Researcher: The binder covers a mostly helical surface on a CdiI immunity protein domain-containing protein from Actinomycetes. It is an antibody Fv, and numbering runs sequentially along each chain. Binder residues carry HC or LC, for heavy or light chain; all others are the target's.

Target: MDNLVRFIHARYEADCHAFAYVAQVFGGEALLDSHLPMLDLIDSLARDYTAMGPDDPRSAGLAHALRVLAQSYAEHPDYRQEWRP

Starting design: VH: QVQLVESGGGVVRPGRSLRLSCAASGFTFSNYNMNWVRQAPGKGLEWVAYISSSGFFDYYRDSVKGRFTISRDDSKNTLYLQMNSLRTEDTAVYYCARENRYFRSPSERPIGGFVWGLGTTVTVSS VL: DIVMTQSPLSLSVTPGEPASISCRSSQSLLDKYGNNHVDWYLQKPGHSPQLLIYLNSIRYSGVPDRFSGSGSGTEYTLKISRVEAEDVGVYYCMQYLDTPYTFGQGTKLEIK

Modelled complex:
Amino acid sequence: MDNLVRFIHARYEADCHAFAYVAQVFGGEALLDSHLPMLDLIDSLARDYTAMGPDDPRSAGLAHALRVLAQSYAEHPDYRQEWRP
Amino acid sequence: QVQLVESGGGVVRPGRSLRLSCAASGFTFSNYNMNWVRQAPGKGLEWVAYISSSGFFDYYRDSVKGRFTISRDDSKNTLYLQMNSLRTEDTAVYYCARENRYFRSPSERPIGGFVWGLGTTVTVSS
Amino acid sequence: DIVMTQSPLSLSVTPGEPASISCRSSQSLLDKYGNNHVDWYLQKPGHSPQLLIYLNSIRYSGVPDRFSGSGSGTEYTLKISRVEAEDVGVYYCMQYLDTPYTFGQGTKLEIK
């Protein structure tokens, strides 16, 4: 599995866990519920990108989308500069 | 009530393979991330592997990467650990662990921590 | 990898006396919302580990209120206000901020 896809999943899952806890303690569970489809989207994008491989003509668009998603975590120590879109 | 029951442990020689199973009951298995944690005789706890609730993302400690494969079958409520190229340092009790940080259901509140199974013993010796 | 260092590695306590176990991490375990991603587990002799405290300070369901967790950043403490005979076992801290998840070495608690 591609390191970019793993990075995005790890970062977004950790944020969702942290956000879910804060929302439950301090309120805002409806906002939490609106975030759950994004995990499903990340799973779907990751699955499609992995299945296509780097030589599939459609993979450039998915790679760009994944790099855009990864940018929100560019301050994380595991972020790699080669993932800039 | 939540139950996790591991099986498939045994005594094997180095270089051989074993497959561990963890039968889950008392909760909606498909909603949870799952982990394997091991404990060598007289030693502390050591995380081994993680699999996401979707089954698509799996992570491993470096010392088992390429040799061990975590997997899940949600239709059977079962977690697996395929252990290939076993080494003497893999000797341990292996625990199945449910990660309580659950958020795949809109109605379920995430909590922290692991719920642990009973463990199954793997001994790798020549 | 985040290294978790426990102290002491063993302690012997008279029933009714307090106990304190510390855990130091090699980097901060705070997330961006201010949560401390530390669990405390007890492994009683012959048993699998059981959760005591999660998110540093929240007691798991059914855990007696004599157990408490405190600390922040890189320093965390589990306290038992009055040790009872049933508290014998090995205590572990665990970080779950990032994989690989890592445990402290364990602290064996015995009754004098």

Modeller: Every structure is computed, and every effect comes from comparing predicted interfaces, with nothing measured. Each step is judged against the baseline, the best design so far.

Researcher: Do HC Phe56→Trp and HC Arg104→Gly together improve, impair or maintain binding?

Modeller: They are predicted to impair it. Initially, HC Phe56 rests against Met1, Ala46 and Arg47, while HC Arg104 forms salt bridges with Asp40 and Asp43. The variant cannot be placed reliably on the target, so its contacts offer no explanation.

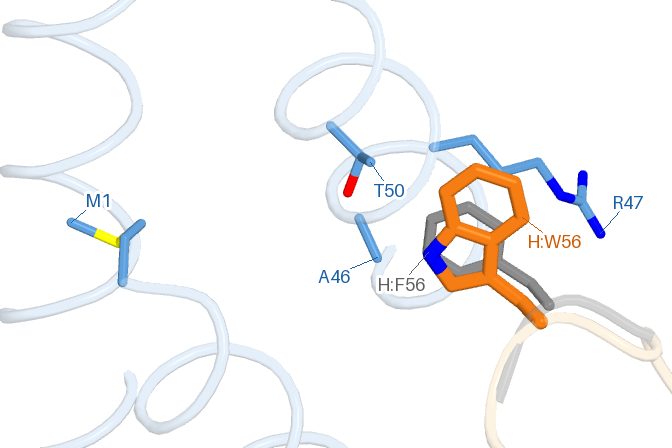
HC Phe56→Trp near Met1, Ala46, Arg47 and Thr50, with the old side chain gray, the new one orange and target residues blue. The close-ups each come from a single predicted structure, whose polar contacts are dashed; some don't hold up in repeat predictions, and the text doesn't count them.

Researcher: How does LC Asp31→Tyr affect the bound state?

Modeller: The modelled bound state is greatly stabilised, and this becomes the baseline. The aspartate only grazes Ala18, whereas tyrosine lies against Ala14, Asp15 and Ala18 and hydrogen-bonds to Asp15. The small alanines probably leave room for a ring, and removing a negative charge near Asp15 may also help.

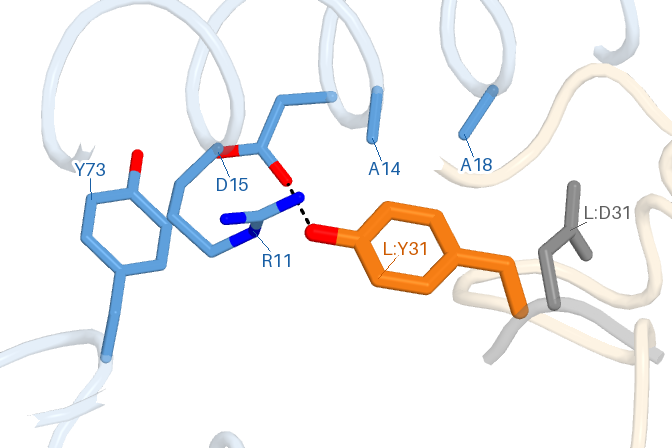
LC Asp31→Tyr beside target Ala14, Asp15 and Ala18.

Researcher: What's the verdict on HC Ser52→Ala, HC Tyr59→Asn, LC Tyr31→Phe and LC Leu97→Gly?

Modeller: Unfavorable: much weaker predicted binding. HC Tyr59 packs against and hydrogen-bonds to both Arg6 and His9, and asparagine keeps none of this. LC Phe31 still covers the alanines but lacks the hydroxyl that bonds to Asp15. The other two positions have little contact to lose, so these losses are the likelier causes.

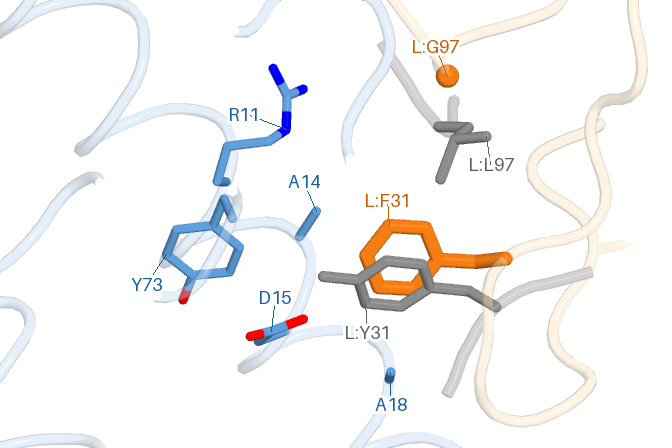
LC Tyr31→Phe and LC Leu97→Gly near target Arg11, Ala14, Asp15 and Ala18.

Researcher: What happens to binding with HC Asn33→Arg, HC Ile111→Leu, LC His37→Phe and LC Asn56→Asp?

Modeller: It is expected to go down. HC Arg33 replaces a hydrogen bond to Glu13 with a salt bridge, and HC Leu111 settles against Ala20 and Gln24. However, LC Phe37 keeps His17 but loses Ala14, and HC Tyr50 and HC Tyr59 stop packing against His9. LC position 56 makes no lasting contact either way. The losses may outweigh the gains.

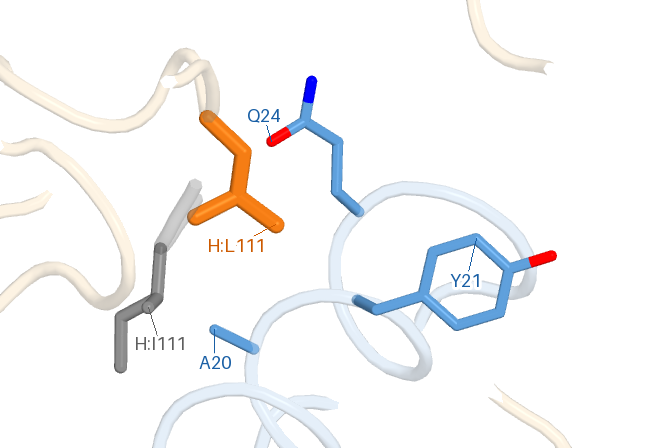
HC Ile111→Leu near target Ala20, Tyr21 and Gln24, with the old binder overlaid on the new pose.

Researcher: Estimate whether LC Asp98→Glu improves, impairs or maintains binding.

Modeller: It impairs predicted binding. The aspartate forms a salt bridge with Arg11 and a hydrogen bond with His76. In this variant glutamate loses both yet stays near the negative Asp78. Keeping a charge does not guarantee keeping its partners.

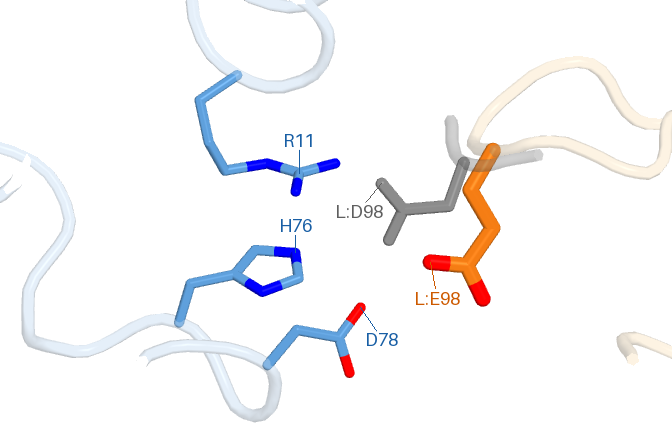
LC Asp98→Glu among target Arg11, His76 and Asp78.

Researcher: How would you characterise the impact of HC Ser54→Trp, HC Arg104→Lys, HC Ile111→Leu and LC Gly34→Thr?

Modeller: The computed complex is strongly destabilised. HC Trp54 trades serine's hydrogen bond to Asp43 for packing there and a backbone bond to Arg47. HC Lys104 loses contacts that are already faint in this baseline, and HC Leu111 reaches Gln24. LC Thr34 meets Ala18 and Tyr21, while neighbouring LC Tyr33 loses Ala18, Phe19 and Val22. Displacing that ring may be costly, though no change is isolated.

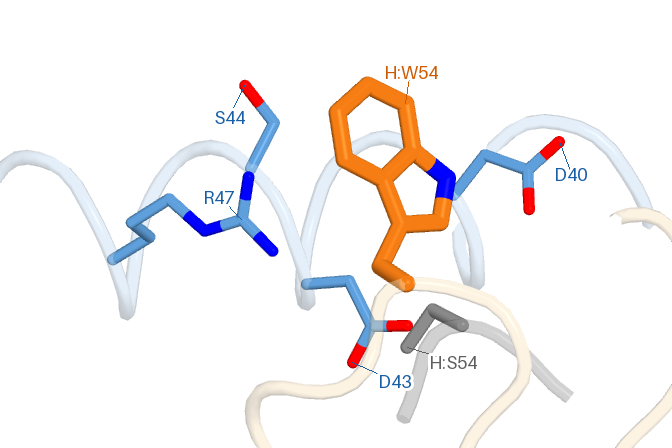
HC Ser54→Trp beside target Asp40, Asp43, Ser44 and Arg47.

Researcher: What's the verdict on HC Tyr50→Glu, HC Ser54→Asp, HC Phe56→Arg and HC Pro110→Glu?

Modeller: Unfavorable: far weaker modelled binding. HC Asp54 pairs with Arg47 and HC Arg56 with Asp43, but the new arginine also sits near the like-charged Arg47 and gives up Met1, Ala46 and Thr50. HC Glu50 loses His9 and Glu13, and HC Glu110 finds no partner. The salt bridges apparently cannot repay the lost aromatic packing.

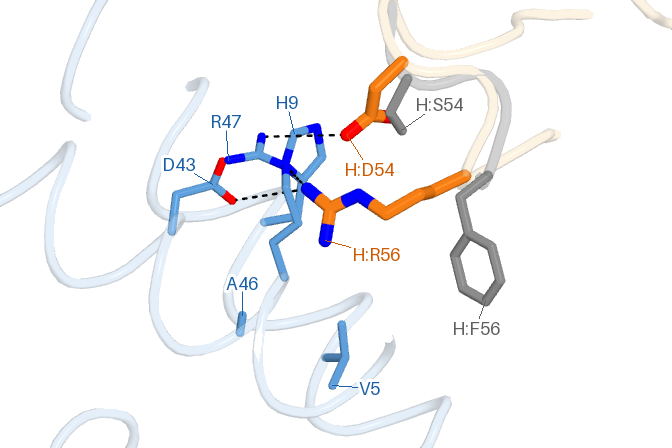
HC Phe56→Arg and HC Ser54→Asp near target Asp43, Ala46 and Arg47, with the old binder overlaid on the new pose.

Researcher: What happens with HC Phe57→Glu and HC Tyr59→Asp?

Modeller: Predicted binding drops sharply. HC Phe57 spans Met1, Val5, His9, Asp43 and Ala46, whereas glutamate reaches only Arg6 and His9. HC Asp59 merely brushes Arg6, without tyrosine's hydrogen bonds. Despite that nearby positive charge, this patch seems to prefer rings to acids.

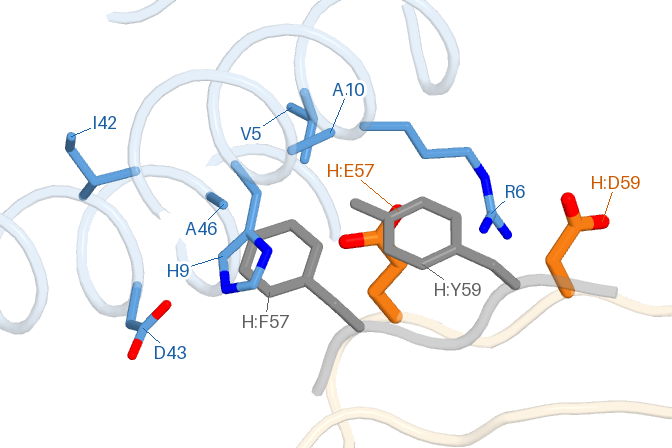
HC Phe57→Glu and HC Tyr59→Asp near target Val5, Arg6, His9 and Ala46.

Researcher: Do HC Tyr102→His and LC Ile58→Thr improve, impair or maintain binding?

Modeller: They are expected to impair it. HC Tyr102 leans on Leu32, a contact the smaller, more polar histidine loses. LC Thr58 touches Gln24 as isoleucine does, so the lost hydrophobic contact is the more visible suspect.

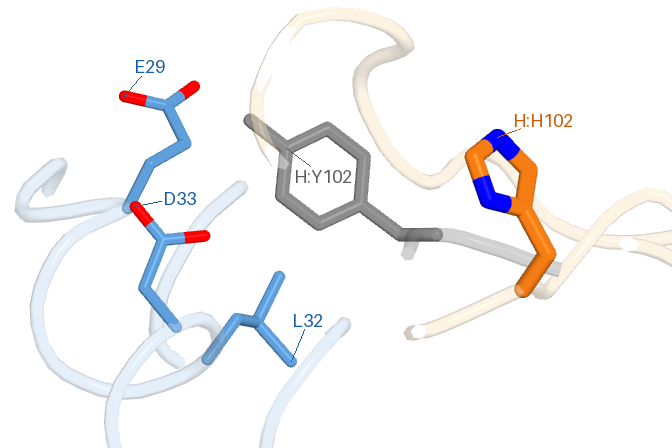
HC Tyr102→His near target Glu29, Leu32 and Asp33.

Researcher: How does the bound state respond to HC Phe57→Leu, HC Tyr102→Arg, LC Tyr31→Trp and LC Ile58→Leu?

Modeller: It is greatly destabilised in the prediction. HC Leu57 retains only His9 of the ring's partners, and HC Arg102 just skims Leu32 and its neighbours. LC Trp31 keeps the Asp15 hydrogen bond but shifts from Ala18 toward Arg11 and His76, while LC Leu58 stays on Gln24. Shape may matter as much as hydrophobicity here.

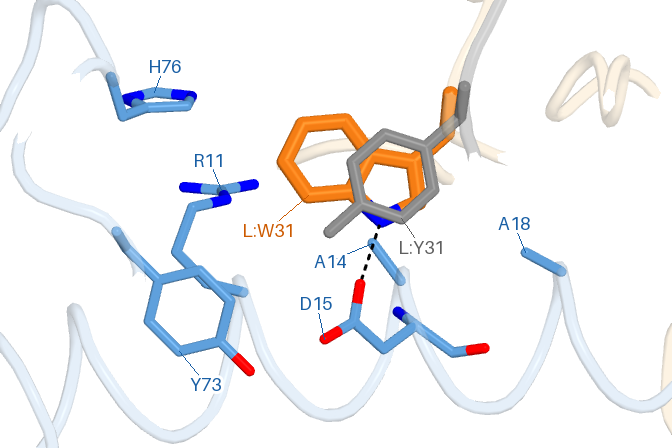
LC Tyr31→Trp among target Arg11, Ala14, Asp15, Ala18 and His76.

Researcher: What's the binding verdict on LC Tyr54→Lys?

Modeller: Unfavorable: weaker predicted binding. This framework position only brushes Gln24 with either side chain, so the contacts don't explain the result.

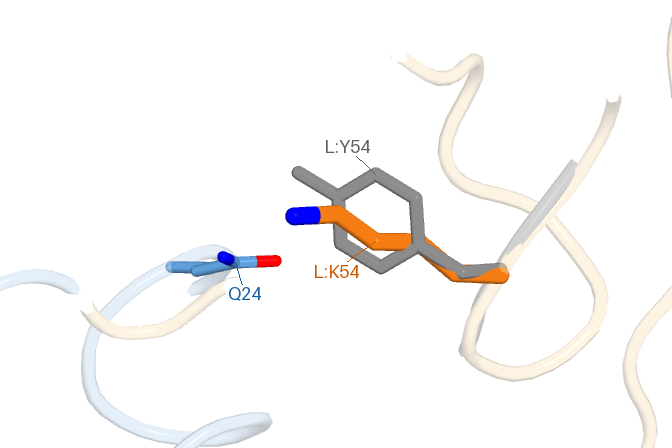
LC Tyr54→Lys beside target Gln24.

Researcher: What happens to binding in the HC Phe56→Tyr variant?

Modeller: It is computed to go down. The ring keeps Arg47 but loses Met1, Ala46 and Thr50. The added hydroxyl may fit poorly in that largely nonpolar spot.

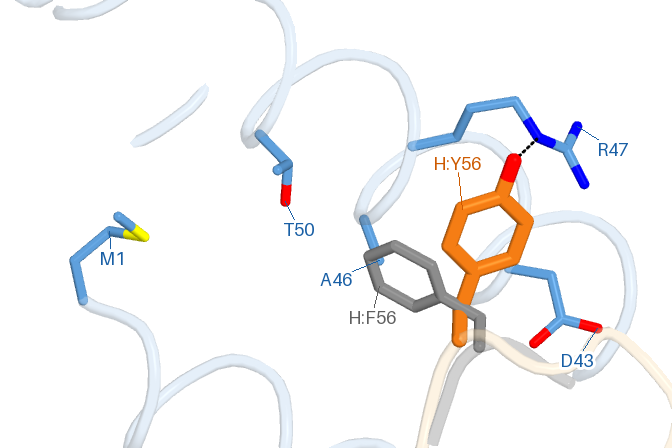
HC Phe56→Tyr near target Met1, Ala46, Arg47 and Thr50.

Researcher: Estimate the effect of HC Tyr50→Phe with HC Arg101→His.

Modeller: Predicted binding improves, and both changes enter the baseline. HC Phe50 stays against His9 but gives up the hydrogen bond to Glu13. HC Arg101 has no stable contact in the previous baseline, whereas histidine packs against His17. That ring contact plausibly helps, though this step cannot separate the changes.

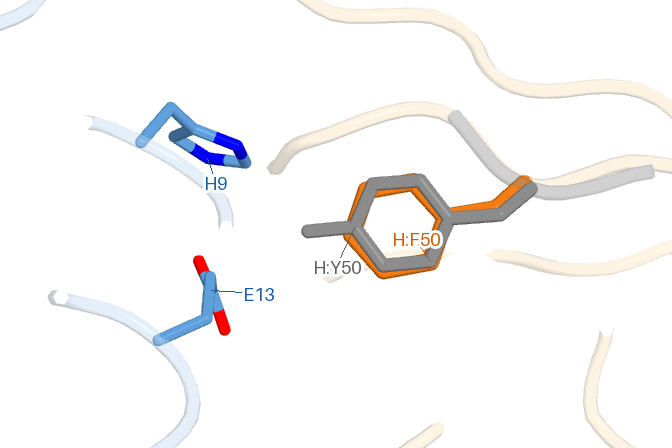
HC Tyr50→Phe beside target His9 and Glu13.

Researcher: How would you characterise HC Phe50→Tyr, HC Phe103→Pro, LC Asp98→Glu and LC Thr99→Phe together?

Modeller: The modelled bound state is stabilised, giving a new baseline. HC Tyr50 regains its bond to Glu13, and HC Pro103 keeps Leu32 while releasing Glu29. LC Phe99 covers Ala10, where threonine makes no lasting contact. LC Glu98, unfavorable alone earlier, here keeps the Arg11 salt bridge and bonds to His76, so its fit seems to depend on its surroundings. The gain belongs to the combination.

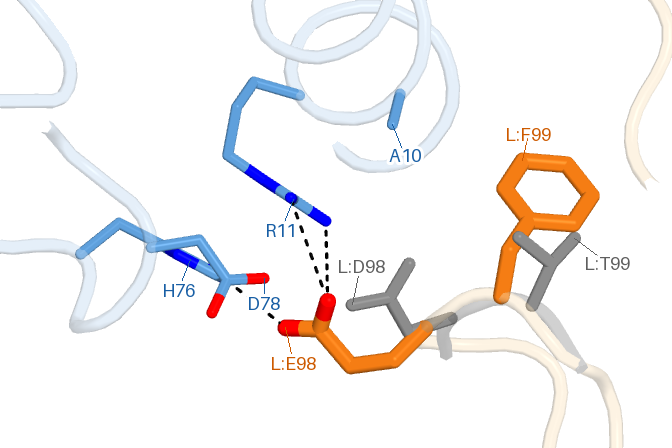
LC Asp98→Glu and LC Thr99→Phe near target Ala10, Arg11, His76 and Asp78.

Researcher: What's the verdict on LC Asn35→Ala?

Modeller: Indifferent: no real change in predicted binding, so the baseline stands. Both side chains lie against Ala18 and Tyr21, suggesting that the amide adds little.

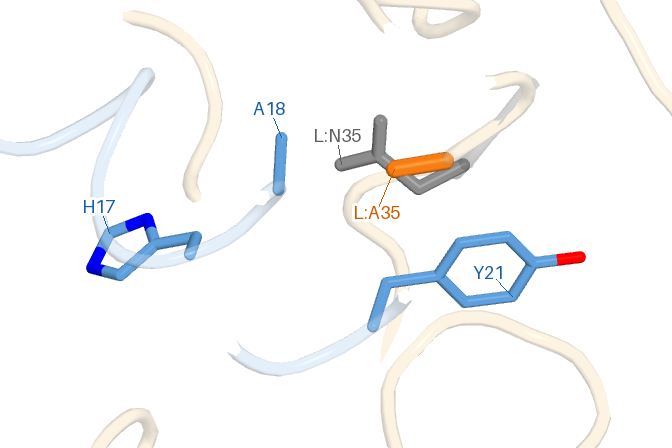
LC Asn35→Ala near target His17, Ala18 and Tyr21.

Researcher: Which design ranks best overall?

Modeller: The current baseline, with far stronger predicted binding than the start. It carries HC Arg101→His, HC Phe103→Pro, LC Asp31→Tyr, LC Asp98→Glu and LC Thr99→Phe.

Final design: VH: QVQLVESGGGVVRPGRSLRLSCAASGFTFSNYNMNWVRQAPGKGLEWVAYISSSGFFDYYRDSVKGRFTISRDDSKNTLYLQMNSLRTEDTAVYYCARENHYPRSPSERPIGGFVWGLGTTVTVSS VL: DIVMTQSPLSLSVTPGEPASISCRSSQSLLYKYGNNHVDWYLQKPGHSPQLLIYLNSIRYSGVPDRFSGSGSGTEYTLKISRVEAEDVGVYYCMQYLEFPYTFGQGTKLEIK

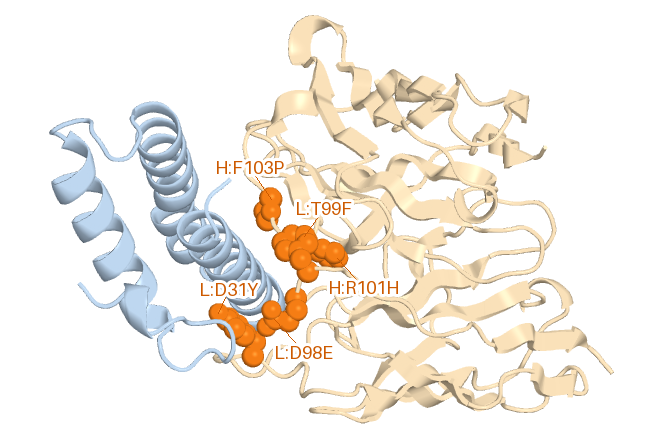
The whole final complex, with the target pale blue, the binder pale orange and side chains that differ from the start as orange spheres.

Researcher: What does this target want from a binder?

Modeller: The predictions favor aromatic rings laid against its helices. The clearest cases are tyrosine at LC 31, covering Ala14 and Ala18 while bonding to Asp15, and phenylalanine at HC 56, against Met1, Ala46 and Arg47. Combined changes also support HC Phe57 and HC Tyr59 around Val5, Arg6 and His9, HC His101 on His17, tyrosine at HC 102, and LC Phe99 on Ala10. Salt bridges complete the modelled interface, including HC Asp58 to Arg6, HC Arg104 to Asp40 and LC Glu98 to Arg11.

The predictions disfavor swapping interface rings for charged side chains, even when new salt bridges form, and adding bulk at the expense of existing contacts. Conservative changes need care too: an extra hydroxyl at HC 56 weakens predicted binding, and a longer acid at LC 98 keeps its partners in one setting but loses them in another.